The target is a bacterial protein with an HxlR-type helix-turn-helix domain.

Target sequence: MPESPKQALIDEFAARVILDQIADKWSVMILTVLCTEPSRFNAVKRRLGSITQKALTQALRRLERNGLIARRVITSSPIAVEYSITPLGRTLKDPVFALCAWTLAHEGEVERAQQEFDTRDQCADGHGHNEASRIVRHAPFRGQDRERHLVSDEADDG

The site is a largely helical surface with a nonpolar patch and charged residues around it. The binder is a 64-residue miniprotein.

Starting design: SRDEEDAAGGERTKRLIRYYVERGRPKDAFAPLSAFRARVAPQNDALVSDAFLTFRVSMNKANQ

The predicted pose of the binder on its target:
Amino acid sequence: MPESPKQALIDEFAARVILDQIADKWSVMILTVLCTEPSRFNAVKRRLGSITQKALTQALRRLERNGLIARRVITSSPIAVEYSITPLGRTLKDPVFALCAWTLAHEGEVERAQQEFDTRDQCADGHGHNEASRIVRHAPFRGQDRERHLVSDEADDG
Amino acid sequence: SRDEEDAAGGERTKRLIRYYVERGRPKDAFAPLSAFRARVAPQNDALVSDAFLTFRVSMNKANQ
């Protein structure tokens, strides 16, 4: 509420808020729906499948507050509400696509690095002062990818 | 027309996405999505967003 003493902290928080939006699975998917076409609440909910009404309401409110989507009242009979992506929101389309592409292209490399780290973390070889190596970081089960990140028409262990 | 070609390409891309993701092969699904994105006309970019949404929705369904 005081604007001057908090402006520097607020500016840092704004950048973190945008990163949180990108990390939030529903917010990114909502932006993707609205990049396809402007949509009403129930149309967005149907396209997303499993999102609850409460989660969608909250995500739309945050996206609107951050200027990434716009809410428009259509003055027809009956009155309706439509959401659309803003020019600012559209700038996130390519970064999101690129991040998804990166994760799929490099999952095998990341898994190999994890396996090599975990092997060294046995400390049977006498190297034990790396406290980070003792914190177990299990792989997320996103997509259940096994070890392949190559594009091919063959079924890999997929 | 170019718009009809891109619309057909989008539908084919979405079919490939569903096929591969349902079988636990998301990398194989992402390659045709990337290829479609690279060739679609700029005025039809919404078709890329639609195919990408299909990828994300399919991935959510495939997760436990």

On binder helix 2, Pro26, Phe30 and Leu33 together cover target Phe97, Cys100, Ala101 and Leu104. On helix 3, Phe52 and Phe55 join them, while Leu53 meets target Thr32, Val33 and Arg47. Binder Arg37, Asp45 and Asp50 form salt bridges with target Asp94, Lys93 and Arg47, respectively.

All structures and binding effects here are predicted by computation, not measured. Each round swaps binder residues in the parent, the best design so far.

## Round 1

Q: What does G24A + N63T do?

A: The variant ranks far worse. Neither loop residue Gly24 nor helix 3 residue Asn63 steadily touches the target, so contacts do not explain this. The binder's loop may need glycine's flexibility.

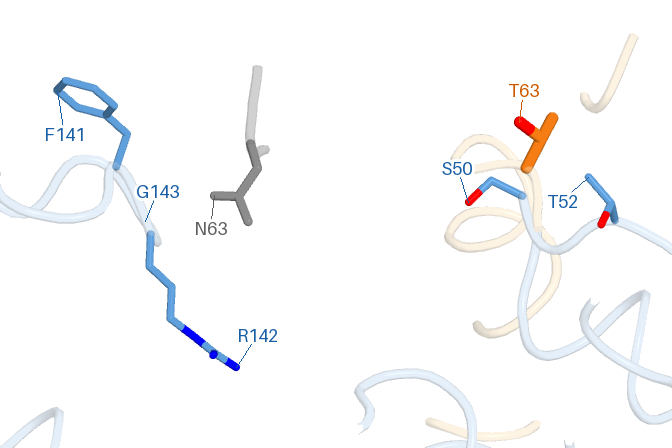
N63T is overlaid on the parent's pose, with the old side chain gray, the new one orange, and target residues including Ser50 and Thr52 blue. The close-ups each come from a single predicted structure, whose polar contacts are dashed; the description keeps to bonds found in a majority of the models.

## Round 2

Q: How does R25Y + F30L fare?

A: It ranks far worse, with no reliable binding position. Binder Arg25 has no steady partner, but Phe30 spans target Phe97, Cys100, Ala101 and Leu104. Leucine may cover that patch less fully than a flat ring.

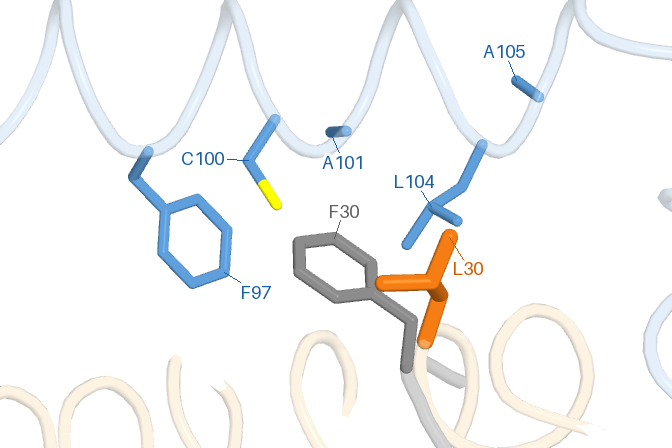
F30L is overlaid near target Phe97, Cys100 and Leu104.

## Round 3

Q: What follows from D28R + S49F + V57Q?

A: The ranking is much worse, and the binder's placement becomes uncertain. Binder Asp28 and Val57 make little or no contact, whereas Ser49 sits against target Cys35 and Thr36, where phenylalanine may be too bulky.

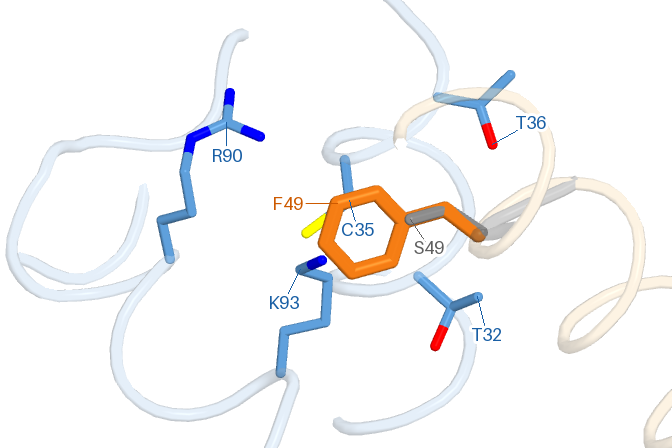
S49F is superimposed beside target Cys35, Thr36 and Lys93.

## Round 4

Q: What about K27Q + F30H + F52G?

A: This ranks far worse and finds no convincing pose. Binder Lys27 only grazes the target, but both phenylalanines lie against target Phe97 and Cys100. Polar histidine and side-chain-free glycine probably weaken that packing, and glycine may also loosen helix 3.

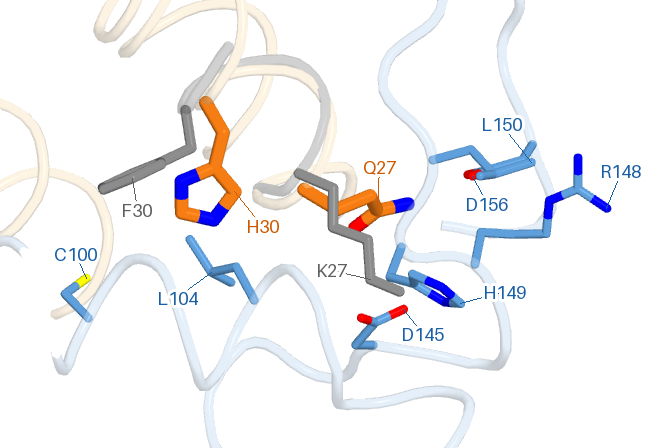
F30H and K27Q are overlaid near target Cys100 and Leu104.

## Round 5

Q: How does L33F + A46L + F52W compare?

A: It ranks far worse than the parent, with no dependable pose. Binder Leu33 and Phe52 originally meet target Phe97, and binder Ala46 meets target Thr36. Enlarging all three may overfill the interface.

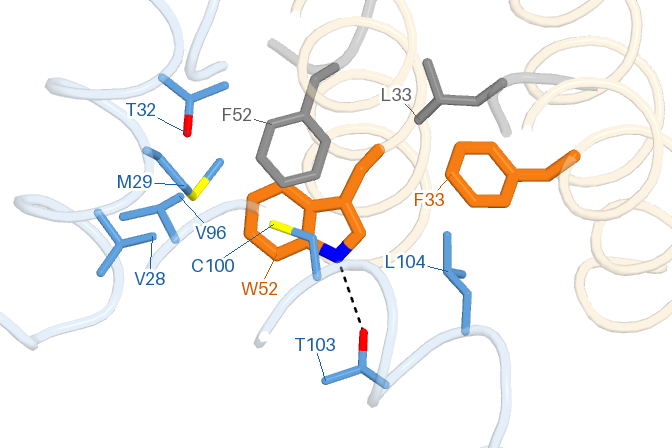
F52W and L33F appear with target Thr32, Val96 and Cys100.

## Round 6

Q: What happens with Y20I + D28N?

A: The design ranks much worse. Binder Tyr20 on helix 1 and Asp28 on helix 2 lack steady target contacts, so the interface offers no explanation.

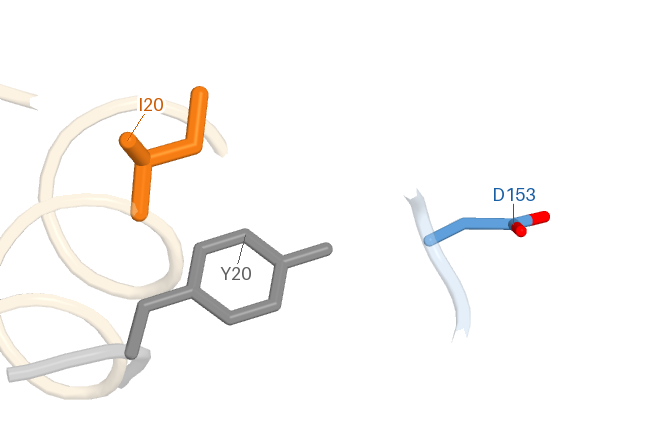
Y20I is overlaid near target Asp153.

## Round 7

Q: Where does K27R + S34A + R37K land?

A: It ranks worse, and its placement is unclear. On binder helix 2, Lys27 and Ser34 only brush the target, while Arg37 pairs with target Asp94 and leans on target Phe97. Lysine keeps the charge but lacks the flat guanidinium group that may serve both roles.

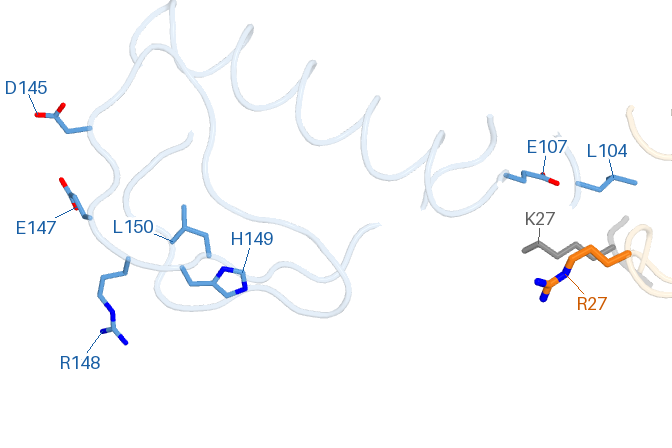
K27R appears with target Leu104 and Glu107.

## Round 8

Q: What comes of L33A + R37K + F55V?

A: The result ranks far worse, without a settled pose. Binder Leu33 and Arg37 normally cover target Phe97, and binder Phe55 covers target Cys100 and Leu104. Smaller side chains probably leave gaps over this nonpolar surface.

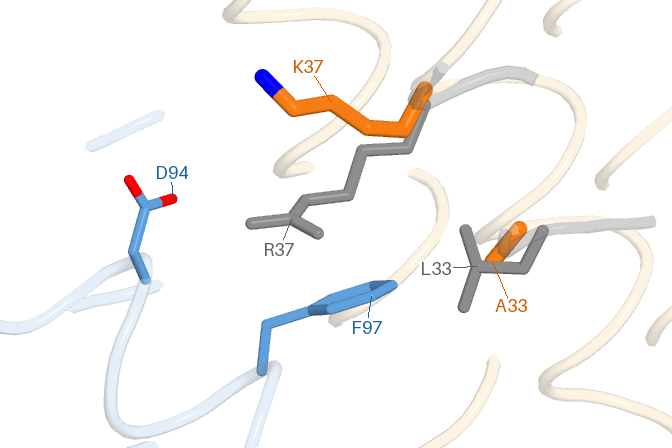
R37K and L33A are superimposed beside target Asp94 and Phe97.

## Round 9

Q: How does R25K + F30L + L53F perform?

A: It ranks far worse and cannot be placed reliably. The binder loses its Phe30 ring, as in round 2. It also gains a rigid ring where Leu53 fits against target Thr32, Val33 and Arg47. Either change could be responsible.

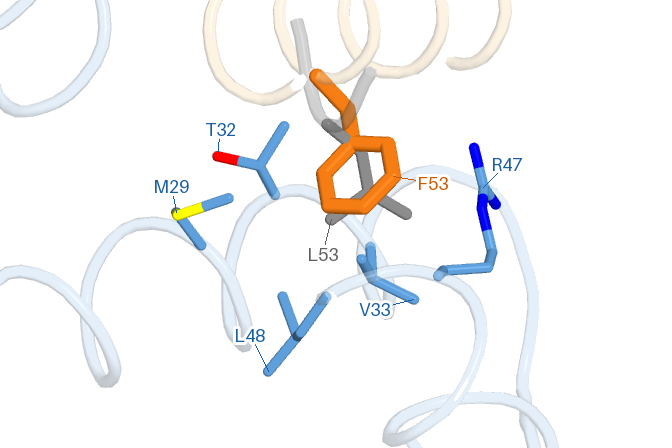
L53F is shown with target Thr32, Val33 and Arg47.

## Round 10

Q: What does R56Q + Q64A do?

A: The variant ranks far better and becomes the parent, carrying both swaps forward. On binder helix 3, Arg56 rests against target Met29. Gln56 keeps that contact and adds both packing and a hydrogen bond with target Thr32. A shorter, neutral amide plausibly suits this spot, since it can pair with a threonine hydroxyl without placing a charge beside methionine.

The binder's last residue has no steady contact before or after, so R56Q is the likelier cause, though it is not tested alone. The pose also shifts, and binder Val57 and Asn60 now engage target Met29 and Lys25, respectively.

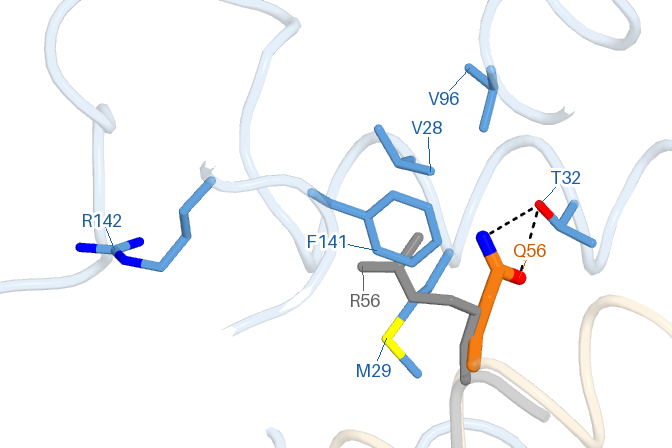
R56Q is shown with target Val28, Met29 and Thr32.

## Round 11

Q: How does F52W + V57F fare?

A: It ranks far worse, with no trustworthy pose. Binder Phe52 nestles among target Thr32, Val96, Phe97 and Cys100, and binder Val57 touches target Met29. Larger side chains may crowd either spot.

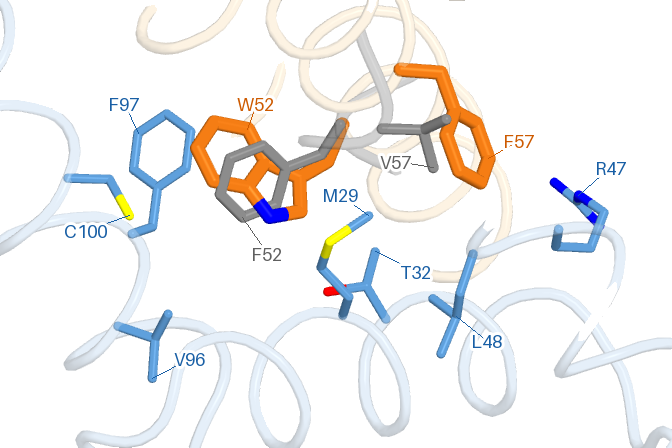
F52W and V57F appear with target Met29, Val96 and Phe97.

## Round 12

Q: What about S49T + V57L?

A: This pair ranks far worse. Binder Thr49 keeps target Cys35 but trades Thr36 for Lys93, while binder Leu57 reaches beyond target Met29 to Arg47 and Leu48. Elsewhere, binder Pro26 leaves target Leu104, binder Phe52 leaves target Thr32, and binder Asp50 loses its backbone hydrogen bond with target Thr36. The local gains seem to cost the wider fit.

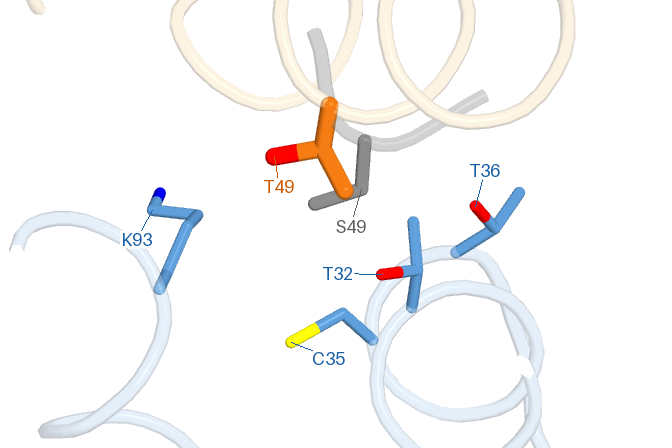
S49T is shown with target Cys35, Thr36 and Lys93.

## Round 13

Q: What follows from D45L + M59H + N60Y?

A: The ranking is far worse and the pose uncertain. Binder Met59 has no steady partner, but Asp45 pairs with target Lys93, and binder Asn60 hydrogen-bonds to target Lys25. Leucine cannot form a salt bridge, and tyrosine may be too long to replace asparagine.

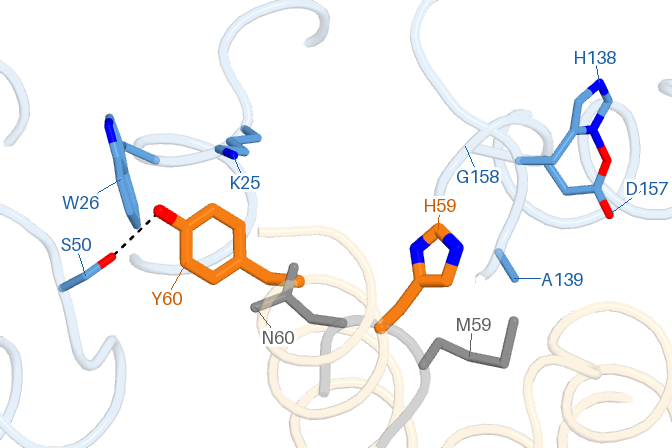
N60Y and M59H appear with target Lys25, Trp26 and Ser50.

## Round 14

Q: How does L33I + L53W compare?

A: It ranks much worse, with no clear placement. Isoleucine branches nearer the backbone and may fit target Phe97 poorly. Tryptophan may overcrowd the space binder Leu53 fills beside target Thr32 and Val33.

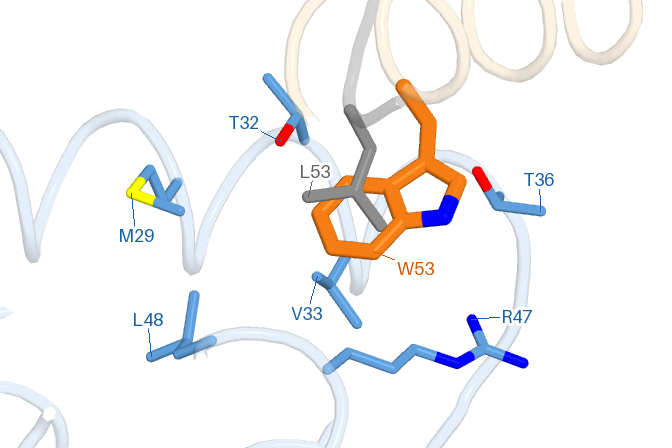
L53W appears with target Thr32, Val33 and Arg47.

## Round 15

Q: What happens with F30Q + L53M + M59E?

A: The design ranks far worse and lacks a reliable pose. Binder Gln30 offers a polar amide to the nonpolar patch around target Phe97, a likely mismatch. Flexible methionine may also fit less snugly than binder Leu53, while Met59 has no steady contact to lose.

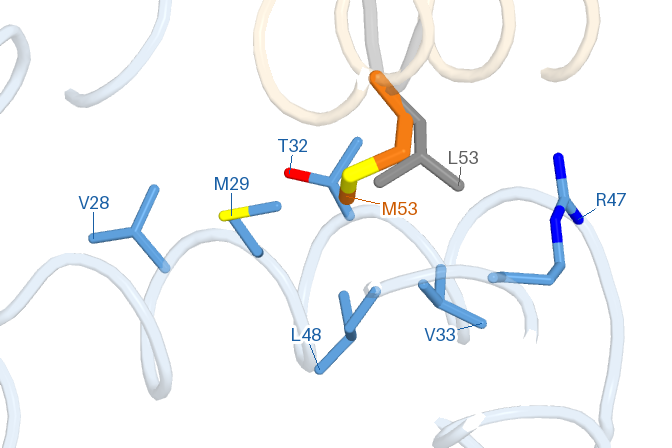
L53M is overlaid near target Thr32, Val33 and Arg47.

## Round 16

Q: Where does S49D + N60D + A64Q land?

A: It ranks better, and all three swaps pass into the new parent. Binder Asp49 keeps serine's packing against target Cys35 and Thr36 and adds a salt bridge to target Lys93. Binder Asp60 turns asparagine's hydrogen bond with target Lys25 into a salt bridge. It also hydrogen-bonds to target Ser50, as does binder Gln64, restored in place of an unengaged alanine.

Short acidic side chains facing lysines plausibly outweigh the lost backbone hydrogen bond between binder Asp50 and target Thr36, although no single swap can take the credit.

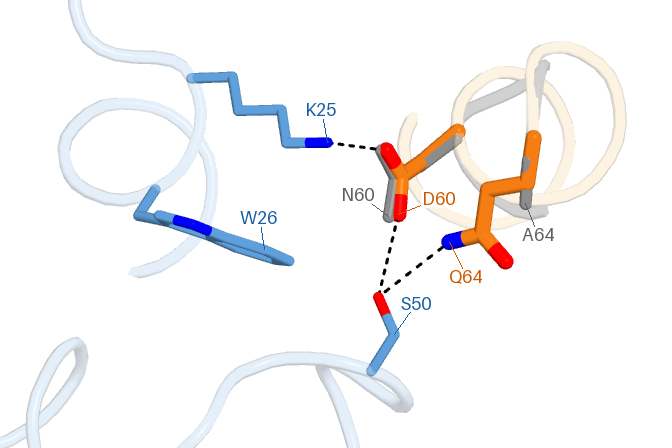
N60D and A64Q appear with target Lys25, Trp26 and Ser50.

## Round 17

Q: What comes of D45L + D49N?

A: The pair ranks far worse, leaving the pose unresolved. Binder Asp45 and Asp49 both form salt bridges with target Lys93, and both replacements are neutral. This suggests that negative charge matters here.

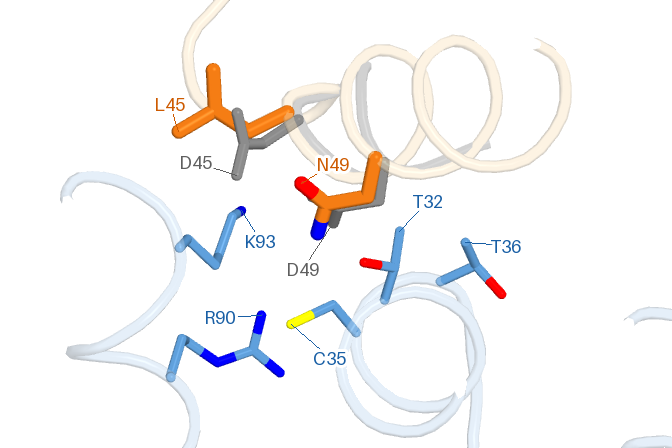
D49N and D45L are superimposed beside target Cys35, Thr36 and Lys93.

## Round 18

Q: How does R37W + A46Q + D60S perform?

A: It ranks far worse, with no convincing placement. Binder Ala46 makes only glancing contact, but the other swaps remove the charges that pair with target Asp94 and Lys25, which is probably costly.

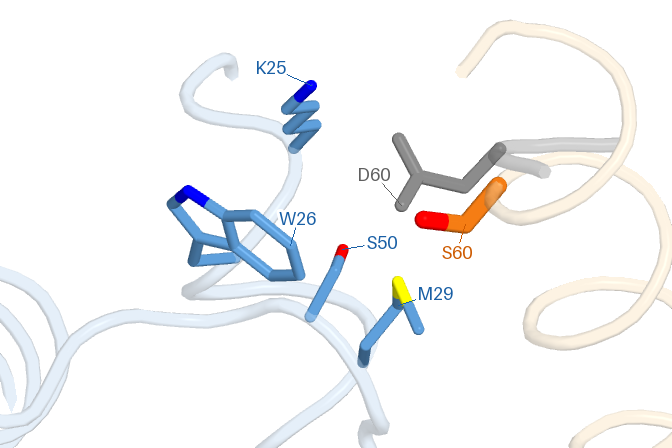
D60S is shown with target Lys25 and Ser50.

## Round 19

Q: What does P26I + F30Y + R37H do?

A: The variant ranks far worse, and its pose is uncertain. Replacing binder Pro26, which meets target Leu104, may reshape the start of helix 2. Tyrosine brings a hydroxyl to the nonpolar patch, and histidine is unlikely to keep arginine's salt bridge with target Asp94.

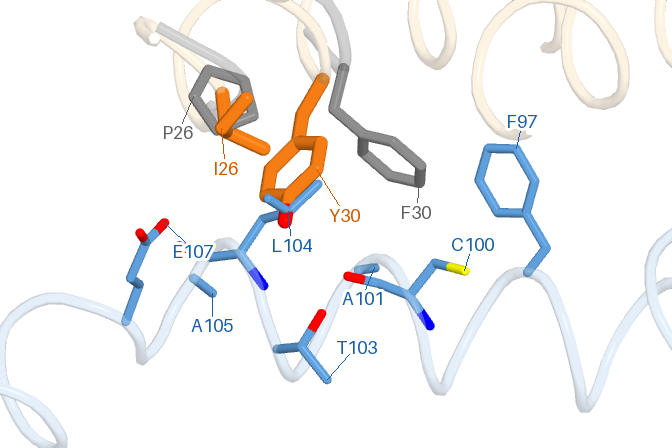
F30Y and P26I are overlaid near target Phe97, Cys100 and Leu104.

## What the target wants

The best design comes from round 16. It carries S49D + R56Q + N60D, ranks far better than the start, and has a confidently predicted interface.

Final design: SRDEEDAAGGERTKRLIRYYVERGRPKDAFAPLSAFRARVAPQNDALVDDAFLTFQVSMDKANQ

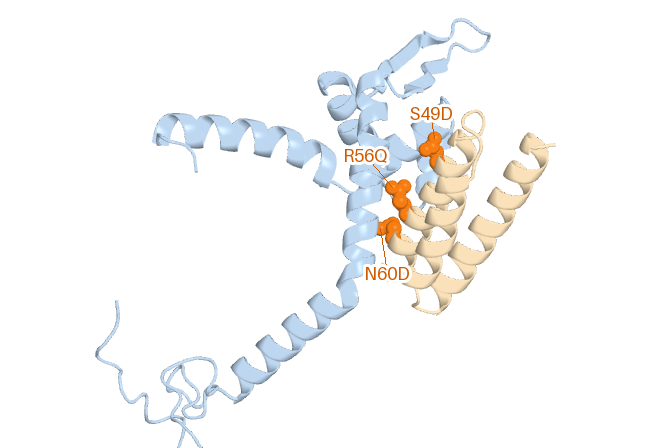
The whole complex shows the target in pale blue and the binder in pale orange, with side chains changed from the start as orange spheres.

The predictions favor a closely fitted nonpolar center. Binder Phe30 and Phe52 lay aromatic rings against target Phe97 and Cys100, flanked by binder Pro26, Leu33 and Phe55. Medium and small aliphatic side chains, binder Leu53 and Val57, cover target Val33 and Met29, respectively, and neutral binder Gln56 hydrogen-bonds to target Thr32.

Around that center, the predictions favor complementary charges: binder Arg37 for target Asp94, binder Asp45 and Asp49 for target Lys93, binder Asp50 for target Arg47, and binder Asp60 for target Lys25.

They disfavor designs that enlarge or shrink the central hydrophobic residues, make binder position 30 polar, or remove those charges. Even swaps away from the interface can rank poorly. Because every round combines swaps, these position-by-position preferences remain inferences.